# Side-chain swaps in an antibody Fv against a Massilia protein

The target was the polyhydroxyalkanoic acid system protein from unclassified Massilia.

Target sequence: MADIQIVQEHKLSPERARAAAQQVADKVAAEFGMECRWDGEDVLRFERSGVEGALTLGEQRAALRIKLGFLMSAFGPAIEAKVADKMKRVFAAA

Starting Fv, numbered sequentially along each chain: VH: EVQLQESGPSLVKPSQTLSLTCSVTGDSITSDRWSWIRKFPGNKLEYMGYINIFGEPYYHPSLKSRISITRDTSKNQYYLQLNSVTTEDTATYYCARGLLDYWGQGTSVTVSS VL: DIVLTQSPATLSVTPGDSVSLSCRASQSVYEDLHWYQQKSHESPRLLIKYATESVSGIPSRFSGSGSGTDFTLSINSVETEDFGMYFCQQDDRLPETFGGGTKLEIK

Predicted structure:
């Protein structure tokens, strides 16, 4: 199993951080065919066959973890690059 | 350096299927998504769809019933198939990488009897 | 679908002029707006990504500004090689769409 971990620091309000997370979720859903749902106020979960992940919002950071199944592990670097870039753009650009 | 090149017929008859190939060098087609775009007479661009890193396609809704995008990772190529063409499908067809930072040279396709 | 409206449709200039090209989105696309140049008989070339970010190999006379719904491509001191079509494109949401283009031509 491959495991992607990204931490993006931010200075966004809770409302803006949640909006930024939604933008990441929308991009991930479109780009990778993932279904996304909120788990409470602070955790955005997403999944598809062979991939599962969660984006956890903190006061000054957003932490993403993605677990890739055996057949998806070769795609780890491409997924990480795309998601890290989107997180940087929406969380740090504010 | 990443390079893309389209190939296929320049003339297709109405009701036939248009088939194009994009050959990619300098990058793996499994490391990004890959798109097809066309430019109509009159300089209108249309994003047709893409194939993602998993080999799964997305299609523009207006084309969904007629379009197929596939790939062959062993040849580092991806393909466009557009069924049941009409003269309104006459365009220059481009393949492009990801954020459309690299484009092929384009191939002109005319649909005519 | 997000509609991108570019204006003017045609812009006639003398080399050395500075110009601005407009792209307006029907809904916010945040910063996910990109600019392309297409010269006659050439493929489109990415000029500016994410509304404002420079692209390696693009002359510094090209710059972008804006966010949300209103975007501008600026060309400082137009050169004769800059003739052609300029397109904006959004990839915030599917389907990805292009603007109708601005033709930059010599006066």
């Amino acid at each position: 199993m491959a495991d992607i971990q990204i931490v993006q620091e931010h200075k966004l309000s809770p409302e803006r951080a949640r909006a930024a997370a939604q933008q990441v979720a929308d991009k991930v859903a479109a780009e990778f065919g993932m279904e996304c749902r909120w788990d409470g106020e602070d955790v955005l979960r997403f999944e598809r066959s062979g991939v599962e992940g969660a984006l956890t919002l903190g006061e000054q950071r957003a932490a993403l973890r993605i677990k890739l199944g055996f057949l998806m592990s070769a795609f780890g670097p491409a997924i990480e690059a795309k998601v890290a870039d989107k997180m940087k753009r929406v969380f740090a650009a504010a | 350096e990443v390079q893309l090149q389209e190939s296929g017929p320049s003339l297709v008859k109405p009701s036939q299927t248009l088939s194009l190939t994009c050959s990619v060098t300098g990058d793996s087609i499994t490391s990004d998504r890959w798109s097809w775009i066309r430019k109509f007479p009159g300089n209108k661009l249309e994003y047709m769809g893409y194939i993602n890193i998993f080999g799964e396609p997305y299609y523009h809704p207006s084309l969904k019933s007629r379009i197929s995008i596939t790939r062959d990772t062993s040849k580092n190529q991806y393909y466009l198939q557009l069924n049941s063409v009409t003269t309104e499908d006459t365009a220059t067809y481009y393949c492009a990488r990801g954020l459309l930072d690299y484009w092929g040279q384009g191939t002109s396709v005319t649909v005519s009897s | 679908d997000i509609v991108l409206t570019q204006s003017p449709a045609t812009l006639s200039v003398t080399p050395g002029d500075s110009v601005s090209l407009s792209c307006r989105a029907s809904q916010s696309v945040y910063e996910d707006l990109h600019w392309y140049q297409q010269k006659s008989h050439e493929s489109p070339r990415l000029l500016i990504k994410y509304a404002t970010e420079s692209v390696s190999g693009i002359p510094s006379r090209f710059s972008g500004s804006g966010s949300g719904t209103d975007f501008t491509l600026s060309i400082n001191s137009v050169e004769t090689e800059d003739f052609g079509m300029y397109f904006c494109q959004q990839d915030d949401r599917l389907p990805e769409t292009f603007g109708g283009g601005t033709k930059l031509e010599i006066k």

All structures and binding effects described here came from computation, not measurement.

## Round 1: light p.Tyr50Arg

Light p.Tyr50Arg was predicted to render the binder far less potent than the starting design, which remained the current lead. In CDR-L2, the tyrosine had rested against target Arg89, and the variant could not be placed reliably on the target. Arginine probably replaced a useful ring with a repelling charge.

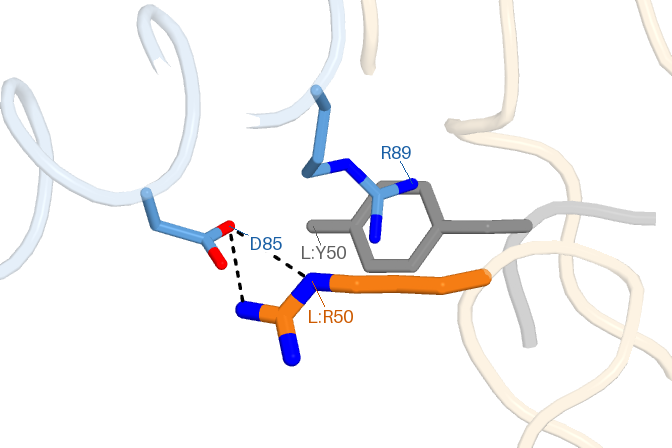
Light p.Tyr50Arg is shown with target Asp85 and Arg89, with the old side chain gray, the new one orange and target residues blue. Here and below, any dashes link polar atoms that lie close in one sampled model; a bond that most other predictions lack is treated as absent in the text.

## Round 2: heavy p.Ile53Phe

Under heavy p.Ile53Phe, the modelled interaction was strongly disfavoured. Ile53, in CDR-H2, had nestled against Phe32 and Phe75 on the target's helices. Phenylalanine is also hydrophobic, but no dependable complex emerged, suggesting that its ring was too bulky for the space.

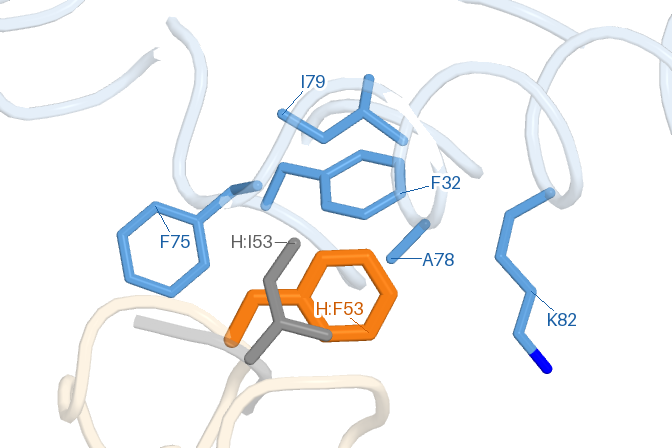
Heavy p.Ile53Phe is shown with target Phe32, Phe75 and Ile79.

## Round 3: light p.Tyr50Glu

With light p.Tyr50Glu, predicted binding suffered badly. Glutamate could in principle pair with target Arg89, yet the binding geometry became uncertain. An opposite charge was apparently no substitute for the tyrosine's broad contact with that arginine.

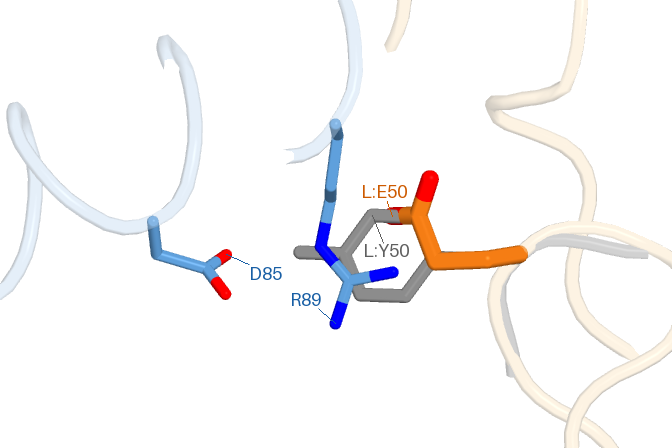
Light p.Tyr50Glu is overlaid on the earlier design's pose, with target Asp85 and Arg89.

## Round 4: light p.Tyr50Gln

The binder was modified through light p.Tyr50Gln, and its computed affinity fell steeply. The neutral amide gave no trustworthy pose either. Positive, negative and uncharged replacements had now fared alike, pointing to loss of the ring beside target Arg89 as the shared cause.

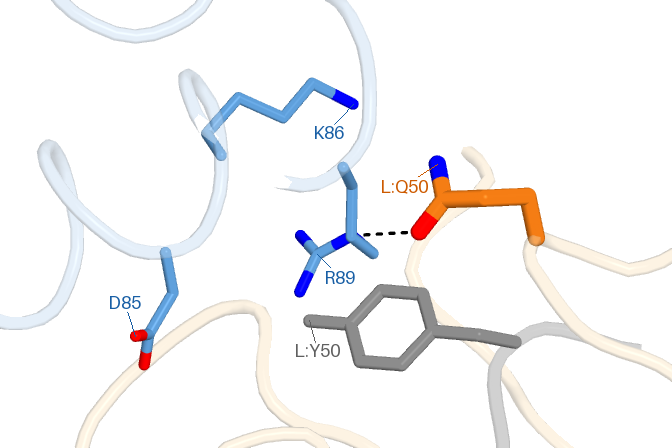
Light p.Tyr50Gln is shown with target Asp85, Lys86 and Arg89.

## Round 5: heavy p.Glu56Thr and light p.Glu31Asp

Together, heavy p.Glu56Thr and light p.Glu31Asp were expected to make the binder much less potent. Heavy Glu56, in CDR-H2, had formed a salt bridge with Arg48 on a target strand, whereas light Glu31, in CDR-L1, had no lasting contact. The variant's placement was unresolved. Losing the bridge was a plausible cause, but neither swap was tested alone.

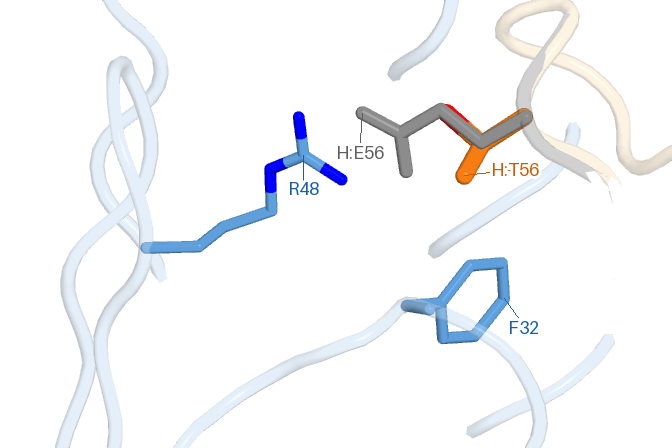
Heavy p.Glu56Thr is overlaid on the earlier design's pose, with target Phe32 and Arg48.

## Round 6: heavy p.Gly98Arg

The heavy p.Gly98Arg variant was heavily disfavoured in the prediction. This CDR-H3 glycine had made no consistent contact with the target, so no lost contact explained why the complex became uncertain. A long, charged side chain may have crowded the short loop or changed its shape.

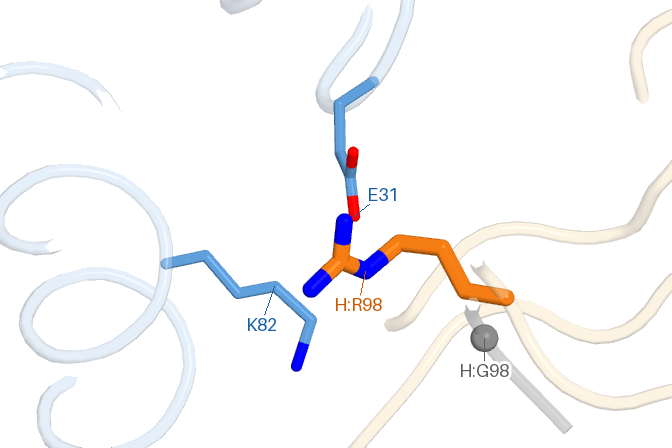
Heavy p.Gly98Arg is shown with target Glu31 and Lys82.

## Round 7: heavy p.Ile29Leu

With heavy p.Ile29Leu, predicted binding improved, and the variant became the current lead. Neither residue at this CDR-H1 position touched the target consistently, so the contacts did not explain the gain. Moving the side chain's branch point might have adjusted the packing beneath the loop.

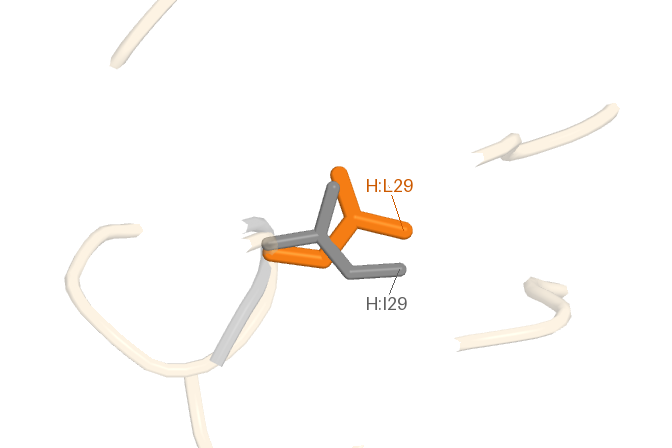
Heavy p.Ile29Leu is shown, with no target residue close enough to be drawn.

## Round 8: heavy p.Arg33Leu

Heavy p.Arg33Leu was introduced into the current lead, and modelled affinity fell. The CDR-H1 arginine had formed a salt bridge with target Glu31, which leucine could only lean against. Heavy Ile53 also lost touch with target Ala78, and heavy Phe54 with target Ile79. The charge pair may therefore have helped seat the neighbouring hydrophobic residues.

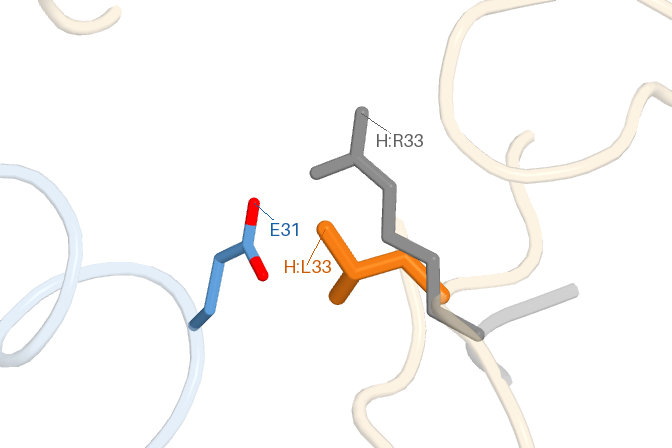
Heavy p.Arg33Leu is shown with target Glu31.

## Round 9: heavy p.Tyr50His and light p.Asp92Arg

Heavy p.Tyr50His with light p.Asp92Arg was predicted to render the binder more potent, and both swaps were carried forward as the current lead. In CDR-L3, Asp92 had lacked a stable contact, while Arg92 lay against target Asp26 and formed a salt bridge with it. In CDR-H2, Tyr50 had hydrogen-bonded to the backbone of target Ala30, a residue that His50 only grazed.

Elsewhere, heavy Arg33 gained packing against target Glu31, heavy Ile53 lost its contact with target Ala78, and light Asp91 lost its backbone hydrogen bond to target Lys27. A positive charge facing Asp26 offered an appealing explanation, but the gain could be credited only to the pair.

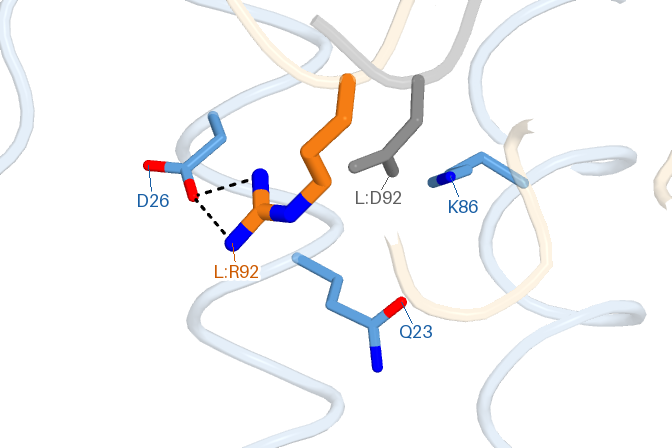
Light p.Asp92Arg is shown with target Gln23, Asp26 and Lys86.

## Round 10: heavy p.Ser31Leu

Under heavy p.Ser31Leu, the computed interaction was much less favourable. Both serine and leucine at this CDR-H1 position merely brushed target Ala78. Light Arg92 gained contact with target Gln23, and light Arg93 a salt bridge with target Asp26, so the contacts did not account for the decline. Leucine may have been too large for this spot.

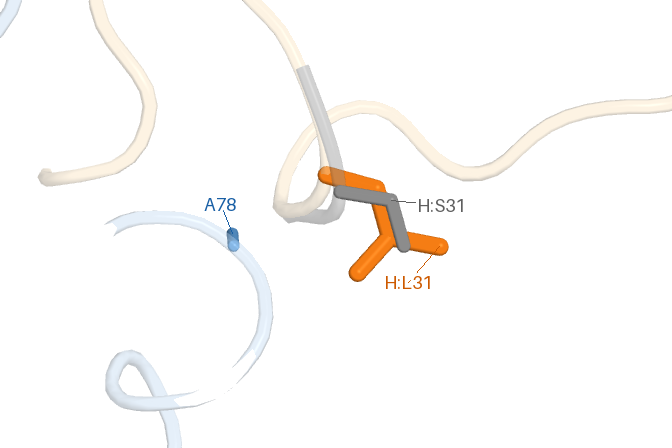
Heavy p.Ser31Leu is shown with target Ala78.

## Round 11: heavy p.Glu56Gly and light p.Tyr30Asn

When heavy p.Glu56Gly was combined with light p.Tyr30Asn, predicted binding suffered severely. The swaps removed the carboxylate paired with target Arg48 and the CDR-L1 ring resting on target Gln23, and no credible pose remained. Either loss could have been responsible, although removal of heavy Glu56 had now twice accompanied a large drop.

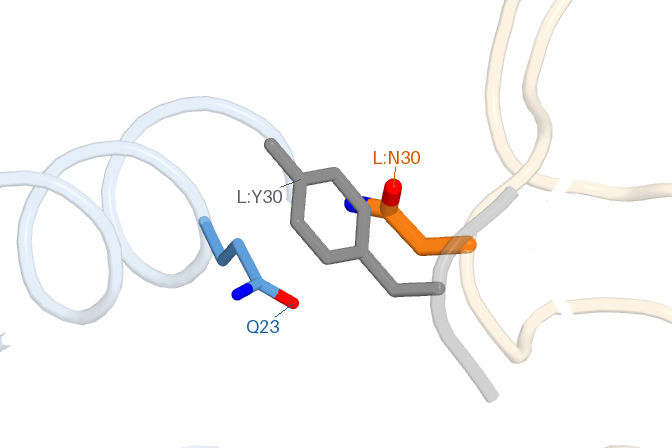
Light p.Tyr30Asn is shown with target Gln23.

## Round 12: heavy p.Ile53Phe

Heavy p.Ile53Phe was tried again, now on the current lead, and expected affinity fell sharply. Isoleucine had still been fitting against target Phe32 and Phe75, and phenylalanine again left the binder without a well-defined position. The same result in a different background strengthened the case for a limit on size or shape.

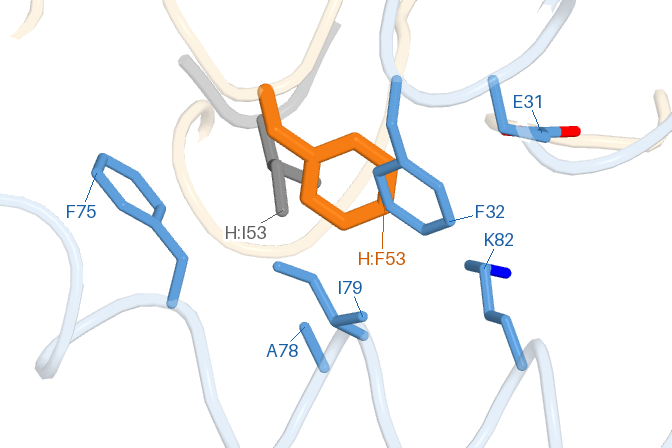
Heavy p.Ile53Phe is shown with target Glu31, Phe32, Phe75 and Ile79.

## Round 13: light p.Leu94Val

Light p.Leu94Val was predicted to leave the binder far less potent. The CDR-L3 leucine had packed against target Ala30, and the shorter valine apparently could not hold that contact. A new hydrogen bond from heavy Tyr58 to the backbone of target Gly33 did not compensate. Even a conservative swap can matter when the partner is as small as alanine.

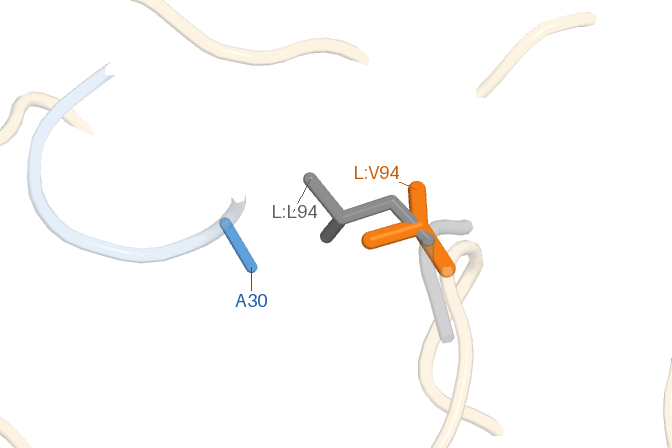
Light p.Leu94Val is shown with target Ala30.

## Round 14: heavy p.Phe54Ile

Heavy p.Phe54Ile strongly disfavoured the modelled interaction. The CDR-H2 phenylalanine had lain among target Phe32, Arg48, Met72, Phe75 and Ile79, whereas isoleucine kept only Met72 and Phe75. Heavy Asn52 gained a hydrogen bond to the backbone of target Glu31, and heavy Ile53 regained contact with target Ala78. Neither seemed to replace a ring broad enough to span this largely hydrophobic patch.

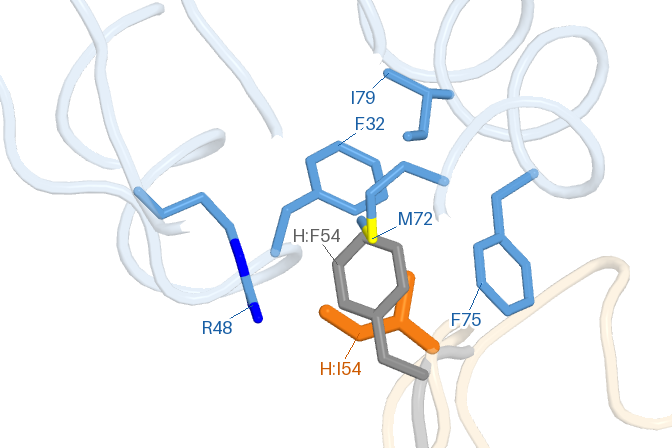
Heavy p.Phe54Ile is shown with target Phe32, Arg48, Met72, Phe75 and Ile79.

## Round 15: heavy p.Phe54Leu and light p.Asp32Gln

With heavy p.Phe54Leu and light p.Asp32Gln, computed binding suffered greatly. The pair removed the same ring along with the CDR-L1 charge that had formed a salt bridge with target Lys86, and the complex could not be modelled with confidence. This was consistent with a need for phenylalanine, but the effects of the two swaps could not be separated.

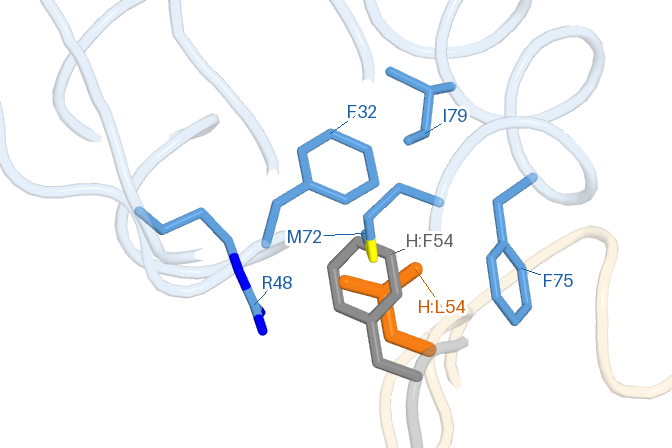
Heavy p.Phe54Leu is shown with target Phe32, Arg48, Met72, Phe75 and Ile79.

## Round 16: light p.Tyr50Asp

The current lead was altered through light p.Tyr50Asp, and its predicted affinity dropped steeply. The tyrosine had still been lying against target Arg89, and aspartate yielded no reliable arrangement. Like glutamate, it offered a complementary charge but lacked the flat aromatic surface that this arginine seemed to prefer.

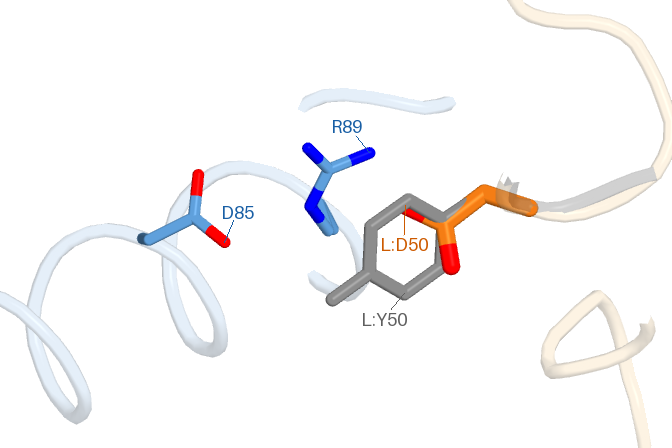
Light p.Tyr50Asp is overlaid on the earlier design's pose, with target Asp85 and Arg89.

## Round 17: heavy p.Ser31Tyr

Heavy p.Ser31Tyr was expected to make the binder much less potent. Serine had only skimmed target Ala78, but with tyrosine the binding mode became unclear. Taken with the leucine result, this suggested that the position had little room despite its slight contact.

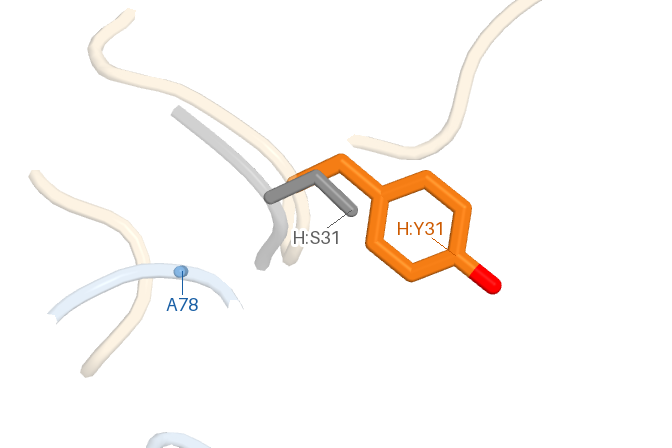
Heavy p.Ser31Tyr is overlaid on the earlier design's pose, with target Ala78.

## Round 18: heavy p.Ser31Thr

Under heavy p.Ser31Thr, the predicted interaction was favoured, and the variant became the current lead. Threonine touched target Ala78 as lightly as serine had, so no new contact explained the gain. It keeps the hydroxyl and adds just a methyl group, which may have steadied the loop without the bulk of leucine or tyrosine.

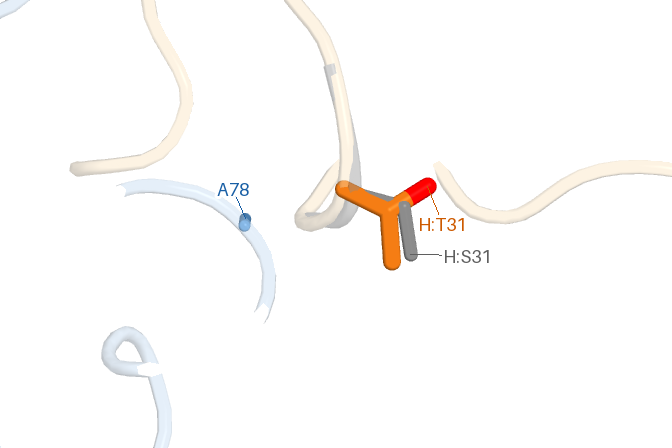
Heavy p.Ser31Thr is shown with target Ala78.

## The resulting design

The best design overall carried heavy p.Ile29Leu, p.Ser31Thr and p.Tyr50His, together with light p.Asp92Arg. It was predicted to bind far better than the starting Fv, although its modelled interface was only moderately certain.

Final sequence: VH: EVQLQESGPSLVKPSQTLSLTCSVTGDSLTTDRWSWIRKFPGNKLEYMGHINIFGEPYYHPSLKSRISITRDTSKNQYYLQLNSVTTEDTATYYCARGLLDYWGQGTSVTVSS VL: DIVLTQSPATLSVTPGDSVSLSCRASQSVYEDLHWYQQKSHESPRLLIKYATESVSGIPSRFSGSGSGTDFTLSINSVETEDFGMYFCQQDRRLPETFGGGTKLEIK

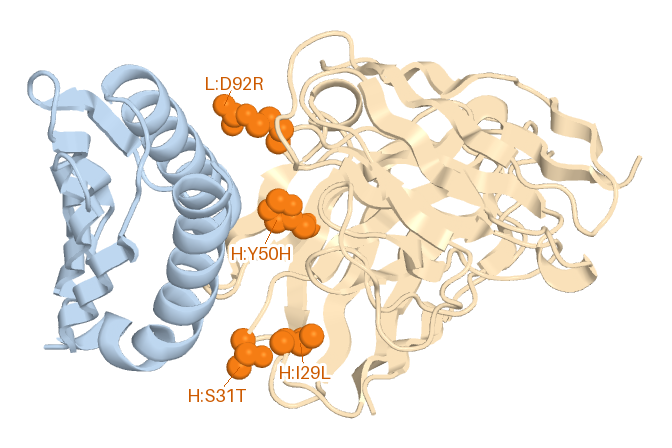
The whole final complex is shown with the target pale blue, the binder pale orange and the side chains that differ from the start as orange spheres.

## What the predictions favoured against this target

The predictions favoured closely fitted nonpolar contacts. Heavy position 54 called for phenylalanine across the patch around target Phe32, Met72, Phe75 and Ile79, with the more compact isoleucine beside it at heavy 53. Light 50 was best served by a tyrosine ring against target Arg89, and light 94 by a leucine long enough to reach target Ala30.

Complementary charges accompanied this packing. The most direct evidence supported heavy Arg33 opposite target Glu31. Light Arg92 opposite target Asp26, heavy Glu56 opposite Arg48 and light Asp32 opposite Lys86 were supported only by paired swaps, as was light Tyr30 against Gln23. The salt bridges from heavy Asp32 to target Lys82 and from light Glu53 to target Arg89 persisted but were never tested.

Away from the main contacts, the predictions preferred modest changes: leucine at heavy 29 and threonine at heavy 31. They argued against bulky residues at heavy 31, phenylalanine at heavy 53, arginine at heavy 98, smaller side chains at heavy 54 or light 94, and trading the ring at light 50 for a polar or charged group, even one opposite in charge to its partner.